# Changing a nanobody's interface with a bacterial nucleotide-binding protein

The nanobody covered a patch of helices, loop and strand on a bacterial CobQ/CobB/MinD/ParA nucleotide binding domain-containing protein. This surface mixed charged side chains with exposed backbone and some nonpolar groups.

Target sequence: MSEPIFVAFATQKGGVGKSTLTTLVASYLYYNEGIEILAVDCDHPQHTLDTYRKHDFTVVAENPYLKKLTHSFFQKFKRKLYRILLTPPEDAVQVAKDYIAEGHEPAVVFFDITGTINNRHIVGLLAQMDYIFVPITTETGEMTSSLTFANHVQNKMLTTGNTRLKAVNLVWNKIPSREKTKLCETIDRYAATLGLHSLDTVMVNSTKFAKDGQQVGRTGMFRSTMLPPDKRLMKGTNLEALVSEIRNIIKV

Starting nanobody sequence: EVQLVESGGGLVQPGGSLTLSCAASGFTYNLRKMAWYRQAPGKKRELVAYIFSSGSAEYMDSVKGRFTISRDNAKNSVYLQMNSLRAEDTAVYYCAKTYSLDFSGPTDPLDYWGQGTLVTVSS

Folding the sequences together gives this model.
């Protein structure tokens, strides 16, 4: 009986796409690959994952095509939606343990974490993760914030050896074009002087995220807590590559 | 399962040349960062050179001008051309999918390694 793997997507502030990445990875692992997961929404007070679930339910309920798609999928899938548990950061690990003690067996527990490294509850939560993924963009303020946050976690938790943390990885997100990969390489070299490194997968900027819930007619959803990402909408997004790389890192 | 398989090692005289090859398999995504490391007897494994999928590369100081790293992105293959070999280049050479880009730092536990190929430079 193996212990569940605790994985965080974490930022110091919003805007870098953290909750979108959490949703995409968790939903793909669960709906497409059948891996049992639990999601824990520690994005206090915004609770973005909980908001996504509520939004997704409304979008599906109001769109006859999505209603039919959802019904058809779950008749074949034969499992319920993965749980999203809403909690403050200080209770998050205990909430996950209580859920497991009720007889649930997630292979991976995803924690969606927003908060500063000056908050001891955030620091305490991060120290209990097995793997932390920090989204980073090429916008200067967001980039600096992500680098500072990741550097602190690495130096205080990973390199000290006093925590269960096995890795901190930057994830390039919202990159506007392939020409910007040279900029990512330059920043990767700089990050290496701090002992930081990034995933191979680079997530491109896409309008597909912004259009969920505004669609009329016969289109699927890309970012959904309730459905697998639509195969047509996944094309060109690098999502499959991201999930594959994360699976290799966390070993599930 | 991901695998990295090195080849091309052997015995060579000082001043000679060797080409090392590495084939990566089991990855379902493009490997943006690949590297060669080496480990001499009794020493720590050290980063020799790394290369981005763009072709941009960096080298440890002691091999600059003598070694050239290259890659074939379509095959996820990486090569190390070693010229003007010296006795101190004697080591087991490892291909890696590398998360580290630090010539002075420790190896990263997330890196994937091949089995290694021995290069011996001896008269």
């Amino acid at each position: 009986m193996s212990e569940p793997i605790f994985v965080a997507f974490a930022t110091q502030k919003g805007g870098v796409g953290k909750s979108t990445l959490t949703t995409l990875v968790a939903s793909y692992l669960y709906y497409n690959e059948g891996i049992e997961i639990l999601a824990v929404d520690c994005d206090h007070p915004q609770h973005t994952l909980d908001t996504y679930r509520k939004h997704d339910f409304t979008v599906v309920a109001e769109n006859p095509y999505l209603k039919k798609l959802t019904h058809s999928f779950f008749q074949k899938f034969k499992r319920k939606l993965y749980r999203i548990l809403l909690t403050p950061p200080e209770d998050a690990v205990q909430v996950a343990k209580d859920y497991i003690a009720e007889g649930h067996e997630p292979a991976v527990v995803f924690f969606d974490i927003t908060g500063t490294i000056n908050n001891r509850h955030i620091v305490g939560l991060l120290a209990q993760m097995d793997y932390i993924f920090v989204p980073i963009t090429t916008e200067t303020g967001e980039m600096t914030s992500s680098l500072t946050f990741a550097n602190h976690v690495q130096n205080k938790m990973l390199t000290t050896g006093n925590t269960r943390l096995k890795a901190v990885n930057l994830v390039w997100n919202k990159i506007p074009s392939r020409e910007k990969t040279k900029l990512c390489e330059t920043i990767d070299r700089y990050a290496a002087t701090l002992g930081l490194h990034s995933l191979d997968t680079v997530m491109v900027n896409s309008t597909k995220f912004a259009k969920d819930g505004q669609q009329v007619g016969r289109t699927g959803m890309f970012r959904s807590t309730m459905l697998p990402p639509d195969k047509r909408l996944m094309k060109g997004t690098n999502l499959e590559a991201l999930v594959s790389e994360i699976r290799n890192i966390i070993k599930v | 399962e991901v695998q990295l398989v090195e080849s091309g090692g052997g015995l060579v005289q000082p001043g000679g040349s060797l080409t090392l090859s590495c084939a990566a398999s089991g990855f379902t995504y493009n490997l943006r960062k690949m590297a060669w490391y080496r480990q001499a007897p009794g020493k720590k494994r050290e980063l020799v050179a790394y290369i981005f999928s763009s072709g941009s590369a960096e080298y440890m100081d002691s091999v600059k001008g003598r070694f050239t790293i290259s890659r074939d992105n379509a095959k996820n293959s990486v090569y190390l051309q070693m010229n003007s070999l010296r006795a101190e280049d004697t080591a087991v050479y490892y291909c890696a999918k590398t998360y580290s880009l630090d010539f002075s730092g420790p190896t990263d536990p997330l890196d994937y390694w091949g089995q290694g190929t021995l290069v011996t430079v001896s008269s």

One helical stretch of the target presented Glu185, Asp188 and Arg189, a loop ran from His197 to Val202, and another helical stretch supplied Ala241, Ser244, Glu245, Asn248 and Ile249. The nanobody met them with its binding loops, CDR1, CDR2 and CDR3. Residues are numbered sequentially along each chain, not by an antibody convention.

Every structure and outcome here reflects a computed picture of the interface, and none was measured in a laboratory. Each mutant was made from the best design so far, called the template, and compared with it. The starting nanobody was the first template.

## Y29V

Predicted affinity fell sharply when Tyr29 in CDR1 became valine. The tyrosine had rested against the target's Asp200, Ala241, Ser244 and Glu245 and hydrogen-bonded to Asn248. Valine was probably too short to span the loop and helix, and the mutant could not be placed reliably.

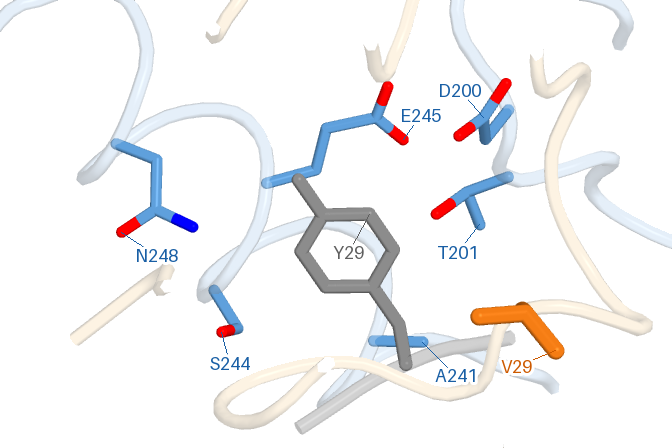
Y29V overlaid on the template's pose, with the old side chain gray, the new one orange, and target residues including Asp200, Glu245 and Asn248 blue. Only one of the repeated predictions is pictured each time, with dashes for its possible hydrogen bonds; a bond that most other predictions lack is treated as absent in the text.

## F52Y

Replacing Phe52 in CDR2 with tyrosine made predicted affinity fall. Phenylalanine had lain across the target's Glu185, Asp188 and Arg189, whose side chains offer carbon surface beneath their charged tips. Tyrosine gained a hydrogen bond to Asp188 but kept only the packing against Glu185, apparently a poor exchange.

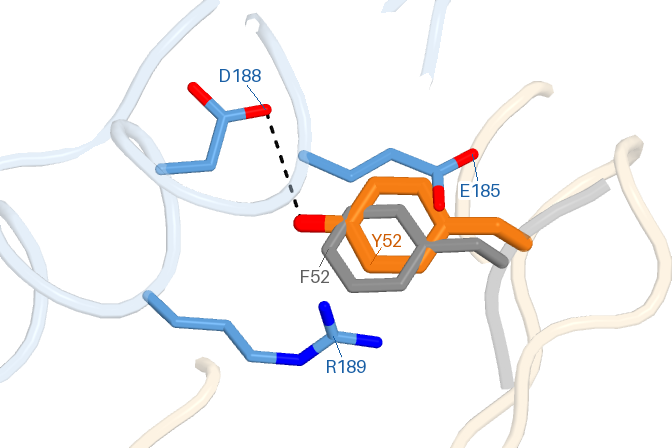
F52Y beside target residues Glu185, Asp188 and Arg189.

## F52L

With leucine at the same position, predicted affinity fell steeply. No dependable binding arrangement emerged. Although leucine is hydrophobic, its branched side chain presumably could not reproduce the flat face that Phe52 had laid against the target helix.

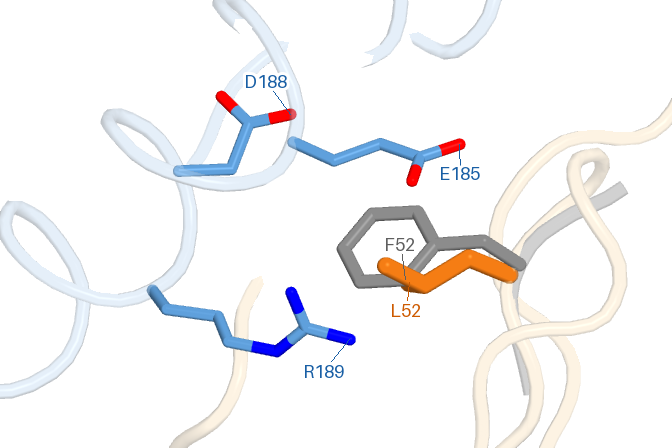
F52L overlaid on the template's pose near target Glu185, Asp188 and Arg189.

## S54R

The CDR2 change S54R brought a large fall in predicted affinity. Serine had hydrogen-bonded to the target's Glu185. Arginine could in principle pair with that glutamate, but the mutant's placement was uncertain, suggesting that the long side chain did not fit a site suited to a small hydroxyl.

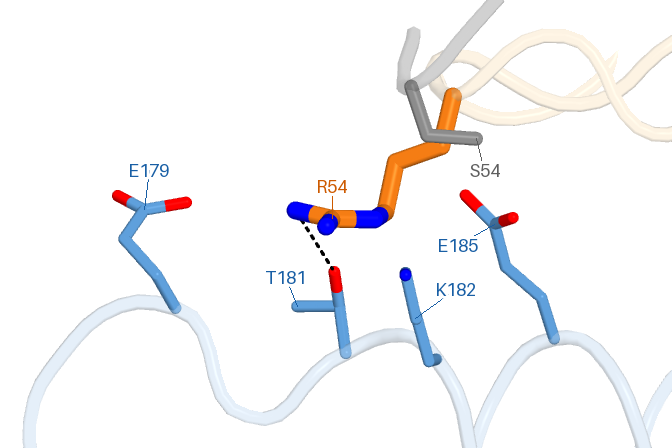
S54R with target residues Glu179, Thr181, Lys182 and Glu185.

## Y29I

Isoleucine in place of the nanobody's Tyr29 sent predicted affinity far below the template's. The complex could not be modelled with confidence. As with valine, a branched aliphatic group seemed unable to match the ring's reach from the target's Asp200 to the helix around Glu245.

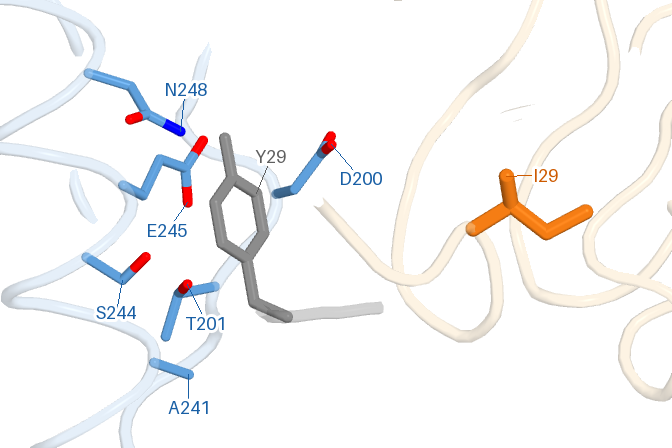
Y29I on the template's pose, near target Asp200, Ala241, Ser244 and Glu245.

## E58G

Predicted affinity fell a long way when Glu58 in CDR2 became glycine. Glutamate had leaned on the target's Arg189 and formed a salt bridge with it. Glycine removed the charge and may also have loosened the backbone, either of which could account for the lack of a convincing complex.

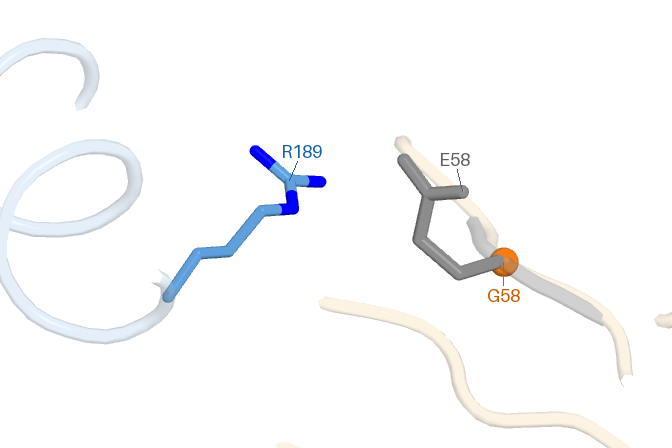
E58G on the template's pose, beside target Arg189.

## N30D

Changing Asn30 in CDR1 to aspartate caused a steep fall in predicted affinity. Asparagine had only grazed the target's Asp200, and the mutant had no reliable placement, so the contacts did not explain the result. Charge repulsion or an altered CDR1 shape remained possible.

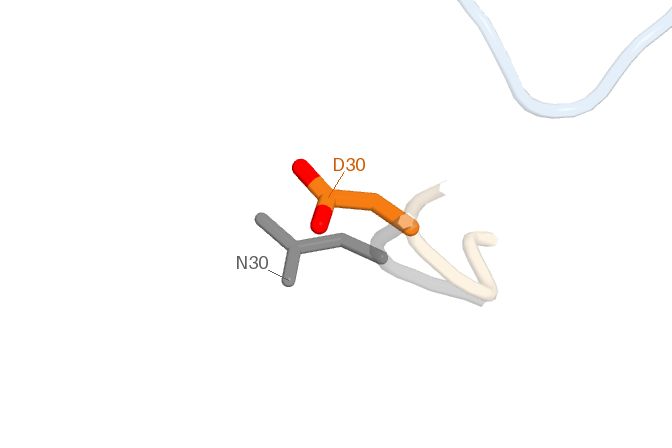
N30D on the template's pose, with no target residue near enough to draw.

## F52N

Predicted affinity fell heavily with asparagine at nanobody position 52. The phenyl ring had covered the target's Glu185, Asp188 and Arg189, whereas this mutant had no well-defined fit. A small polar amide probably offered too little packing surface.

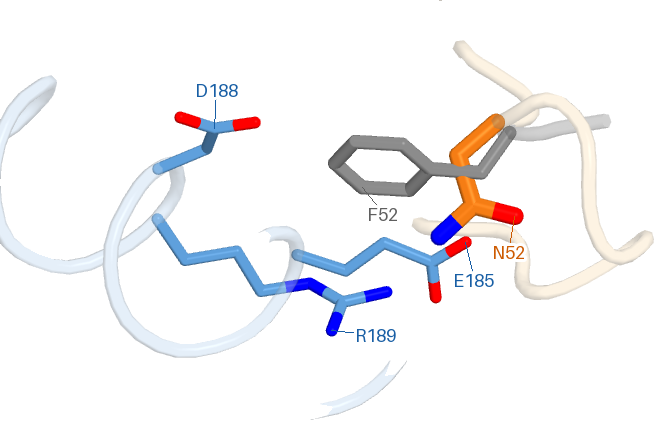
F52N superimposed on the template's pose, with target Glu185, Asp188 and Arg189.

## Y99F

Removing the hydroxyl of Tyr99 in CDR3, through Y99F, lowered predicted affinity. Tyrosine had hydrogen-bonded to the target's Glu245 while nestling against His197, Ser198, Leu199 and Ile249. Phenylalanine retained only the His197 contact, and the nanobody's Leu110 also lost its packing against target Ile249. The hydroxyl therefore seemed to position both its own ring and part of the surrounding loop.

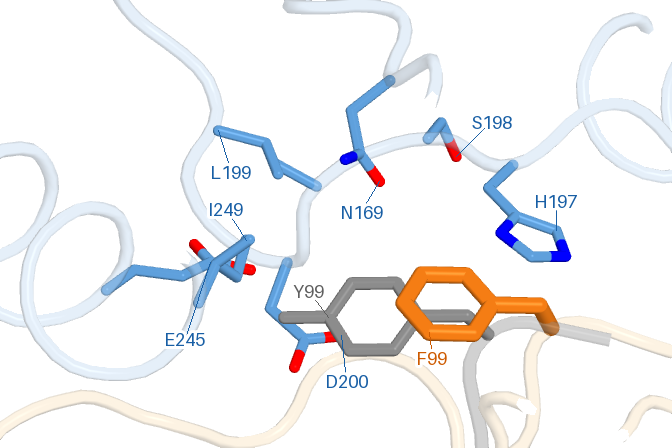
Y99F among target residues including His197, Leu199, Glu245 and Ile249.

## R32H

A large fall in predicted affinity followed the replacement of Arg32 in CDR1 with histidine. Arginine had formed a salt bridge with the target's Asp188 and hydrogen bonds to Ser198 and the backbone of Leu199 and Asp200. It had also pressed against Asp200 and Val202, with its own backbone bonded to Asp200. Histidine, shorter and mostly neutral, probably could not sustain this network, and no trustworthy arrangement was found.

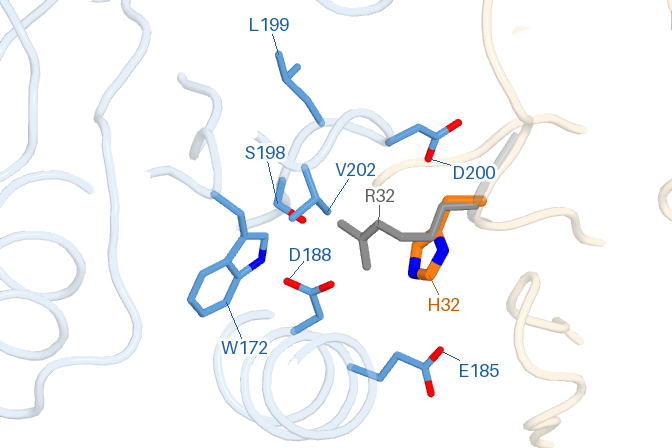
R32H on the template's pose, with target Asp188, Ser198, Leu199 and Asp200.

## Y112S

When Tyr112 in CDR3 became serine, predicted affinity fell sharply. Tyrosine had hydrogen-bonded to the backbone of the target's Asn248, while the mutant's position was unresolved. That modest contact hardly explained so large an effect, and the ring may also have supported the shape of CDR3.

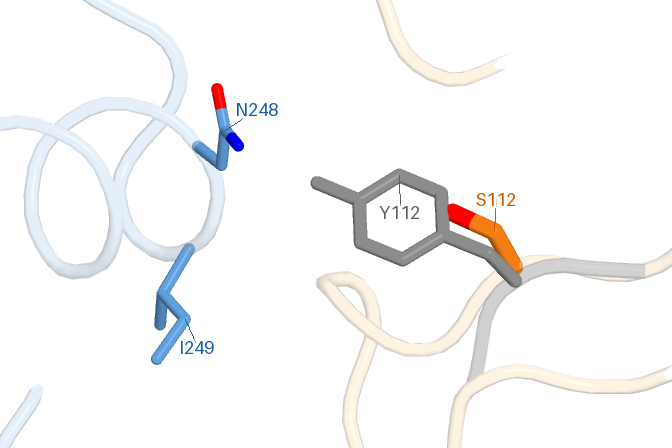
Y112S on the template's pose, near target Asn248 and Ile249.

## F52K

Lysine at nanobody position 52 made predicted affinity fall greatly. Despite the nearby negative charges of target Glu185 and Asp188, no credible complex resulted. A flexible charged chain apparently could not stand in for the ring that had rested on them.

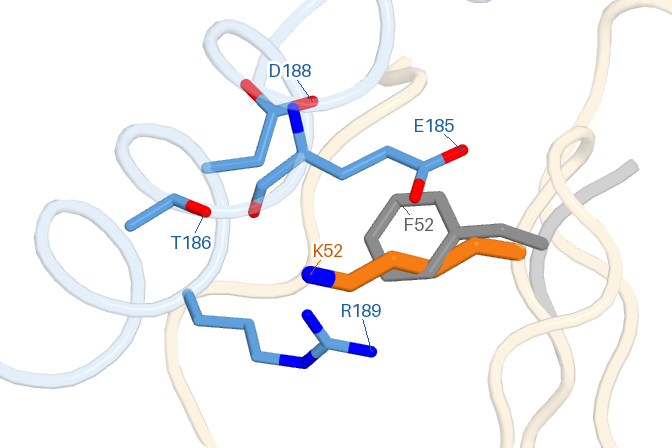
F52K on the template's pose, with target Glu185, Thr186, Asp188 and Arg189.

## R32S

Shortening the nanobody's Arg32 to serine produced a severe fall in predicted affinity. Arginine had linked the target's Asp188 to the loop around Asp200, and without it the binding mode was uncertain. Together with R32H, this suggested a need for arginine's length and charged, hydrogen-bonding tip.

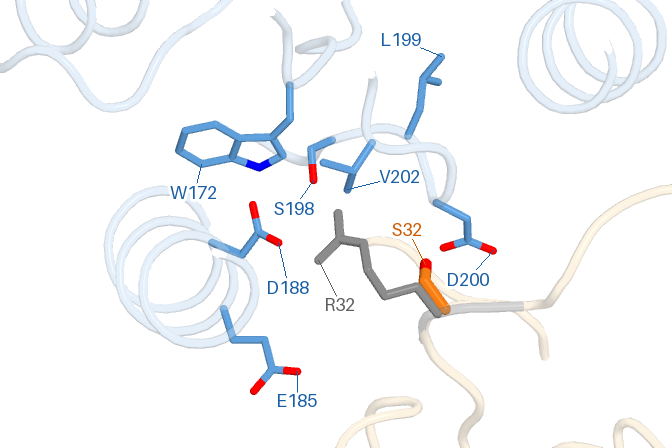
R32S overlaid on the template's pose near target Asp188, Ser198, Asp200 and Val202.

## N30K

Predicted affinity fell steeply for N30K in CDR1. The mutant could not be positioned with confidence, and asparagine's faint contact with target Asp200 again offered little explanation. Since both charges fared badly here, a role for Asn30 in loop shape seemed likelier than simple repulsion.

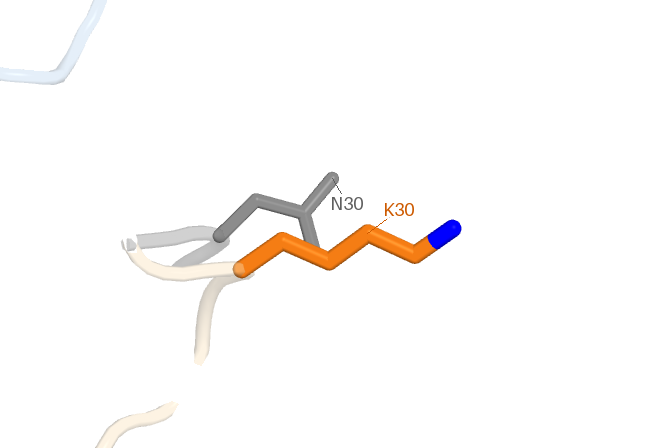
N30K on the template's pose, with no target residue within drawing distance.

## E58D

Predicted affinity rose when Glu58 in CDR2 became aspartate. The shorter side chain kept the salt bridge to the target's Arg189 but no longer packed against it. Elsewhere, the nanobody's Tyr112 lost its hydrogen bond to the backbone of target Asn248, implying that this bond was dispensable. Read alongside E58G, the result suggested that the carboxylate mattered and that aspartate held it more favorably. This mutant became the template.

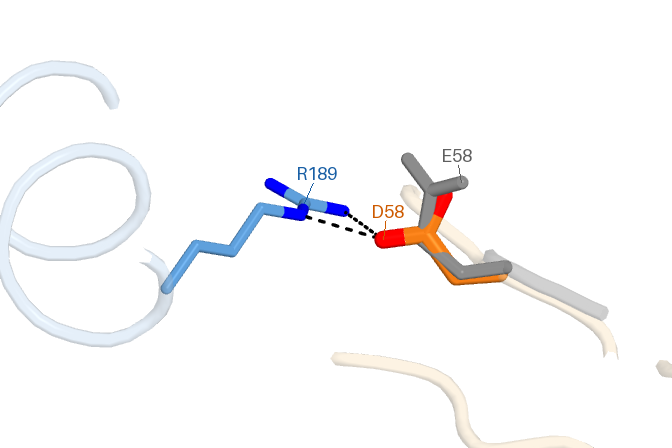
E58D beside target Arg189.

## D108S

On the template carrying E58D, changing Asp108 in CDR3 to serine raised predicted affinity. Aspartate had hydrogen-bonded to the target's His197, which serine only brushed. The hydrogen bonds from nanobody Tyr29 to target Asn248 and from the nanobody's Lys33 backbone to target Asp200 also disappeared. These losses did not explain the gain, although removing a charge may have eased the cost of shedding water. The change was kept.

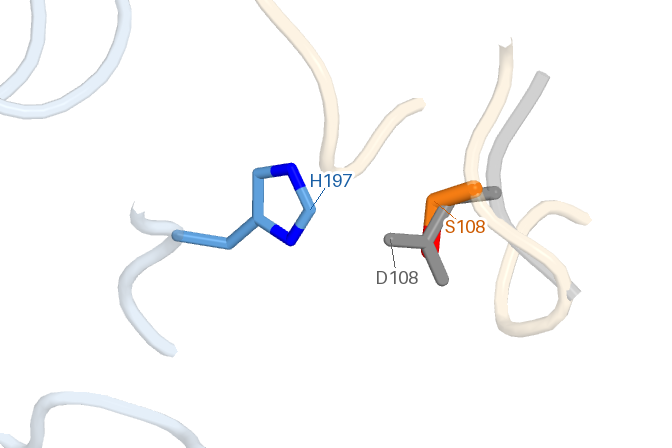
D108S beside target His197.

## E58D and D108S together

The best design carried E58D and D108S, and its predicted affinity stood far above that of the starting nanobody.

Final nanobody sequence: EVQLVESGGGLVQPGGSLTLSCAASGFTYNLRKMAWYRQAPGKKRELVAYIFSSGSADYMDSVKGRFTISRDNAKNSVYLQMNSLRAEDTAVYYCAKTYSLDFSGPTSPLDYWGQGTLVTVSS

Its interface was modelled with confidence and preserved the central contacts of the nanobody's Arg32, Phe52 and Tyr99. The nanobody's Tyr50 now hydrogen-bonded to target Arg189, joining Ser56 and Asp58 of CDR2 around that side chain.

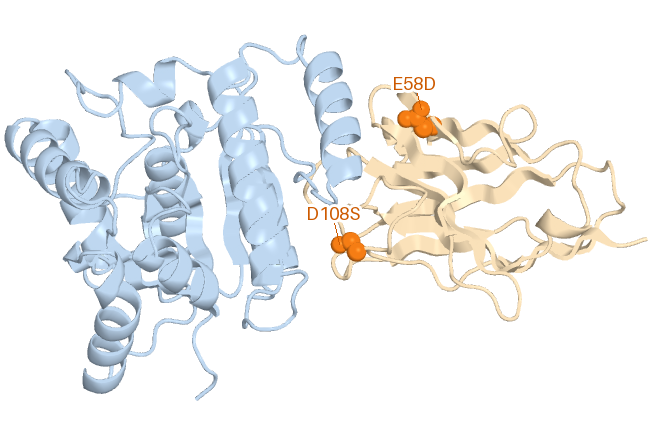
The whole final complex, with the target pale blue, the nanobody pale orange, and the E58D and D108S side chains as orange spheres.

## What this target wants from a binder

The predictions favored an arginine at binder position 32, bridging the target's Asp188 and the loop around Asp200, together with particular aromatic side chains. These were tyrosine at 29 to span loop and helix, phenylalanine at 52 to lie on the charged helix, and tyrosine at 99 with its hydroxyl reaching target Glu245. They also favored an acid at 58, preferably aspartate, opposite target Arg189, and serine at both 54 and 108. The binder's Lys97 paired with target Asp200, and its Leu110 lay against target Ala167 and Ile249, but neither was varied.

The predictions disfavored nonaromatic replacements at binder positions 29 and 52, an added hydroxyl at 52 or a missing one at 99, shorter residues at 32, and glycine at 58. Placing a positive charge at 52 or 54 lowered predicted affinity even with target acids nearby. The binder's Asn30 and Tyr112 were also preferred to the replacements tried, so sparse contact with the target did not mean that a position was free to change.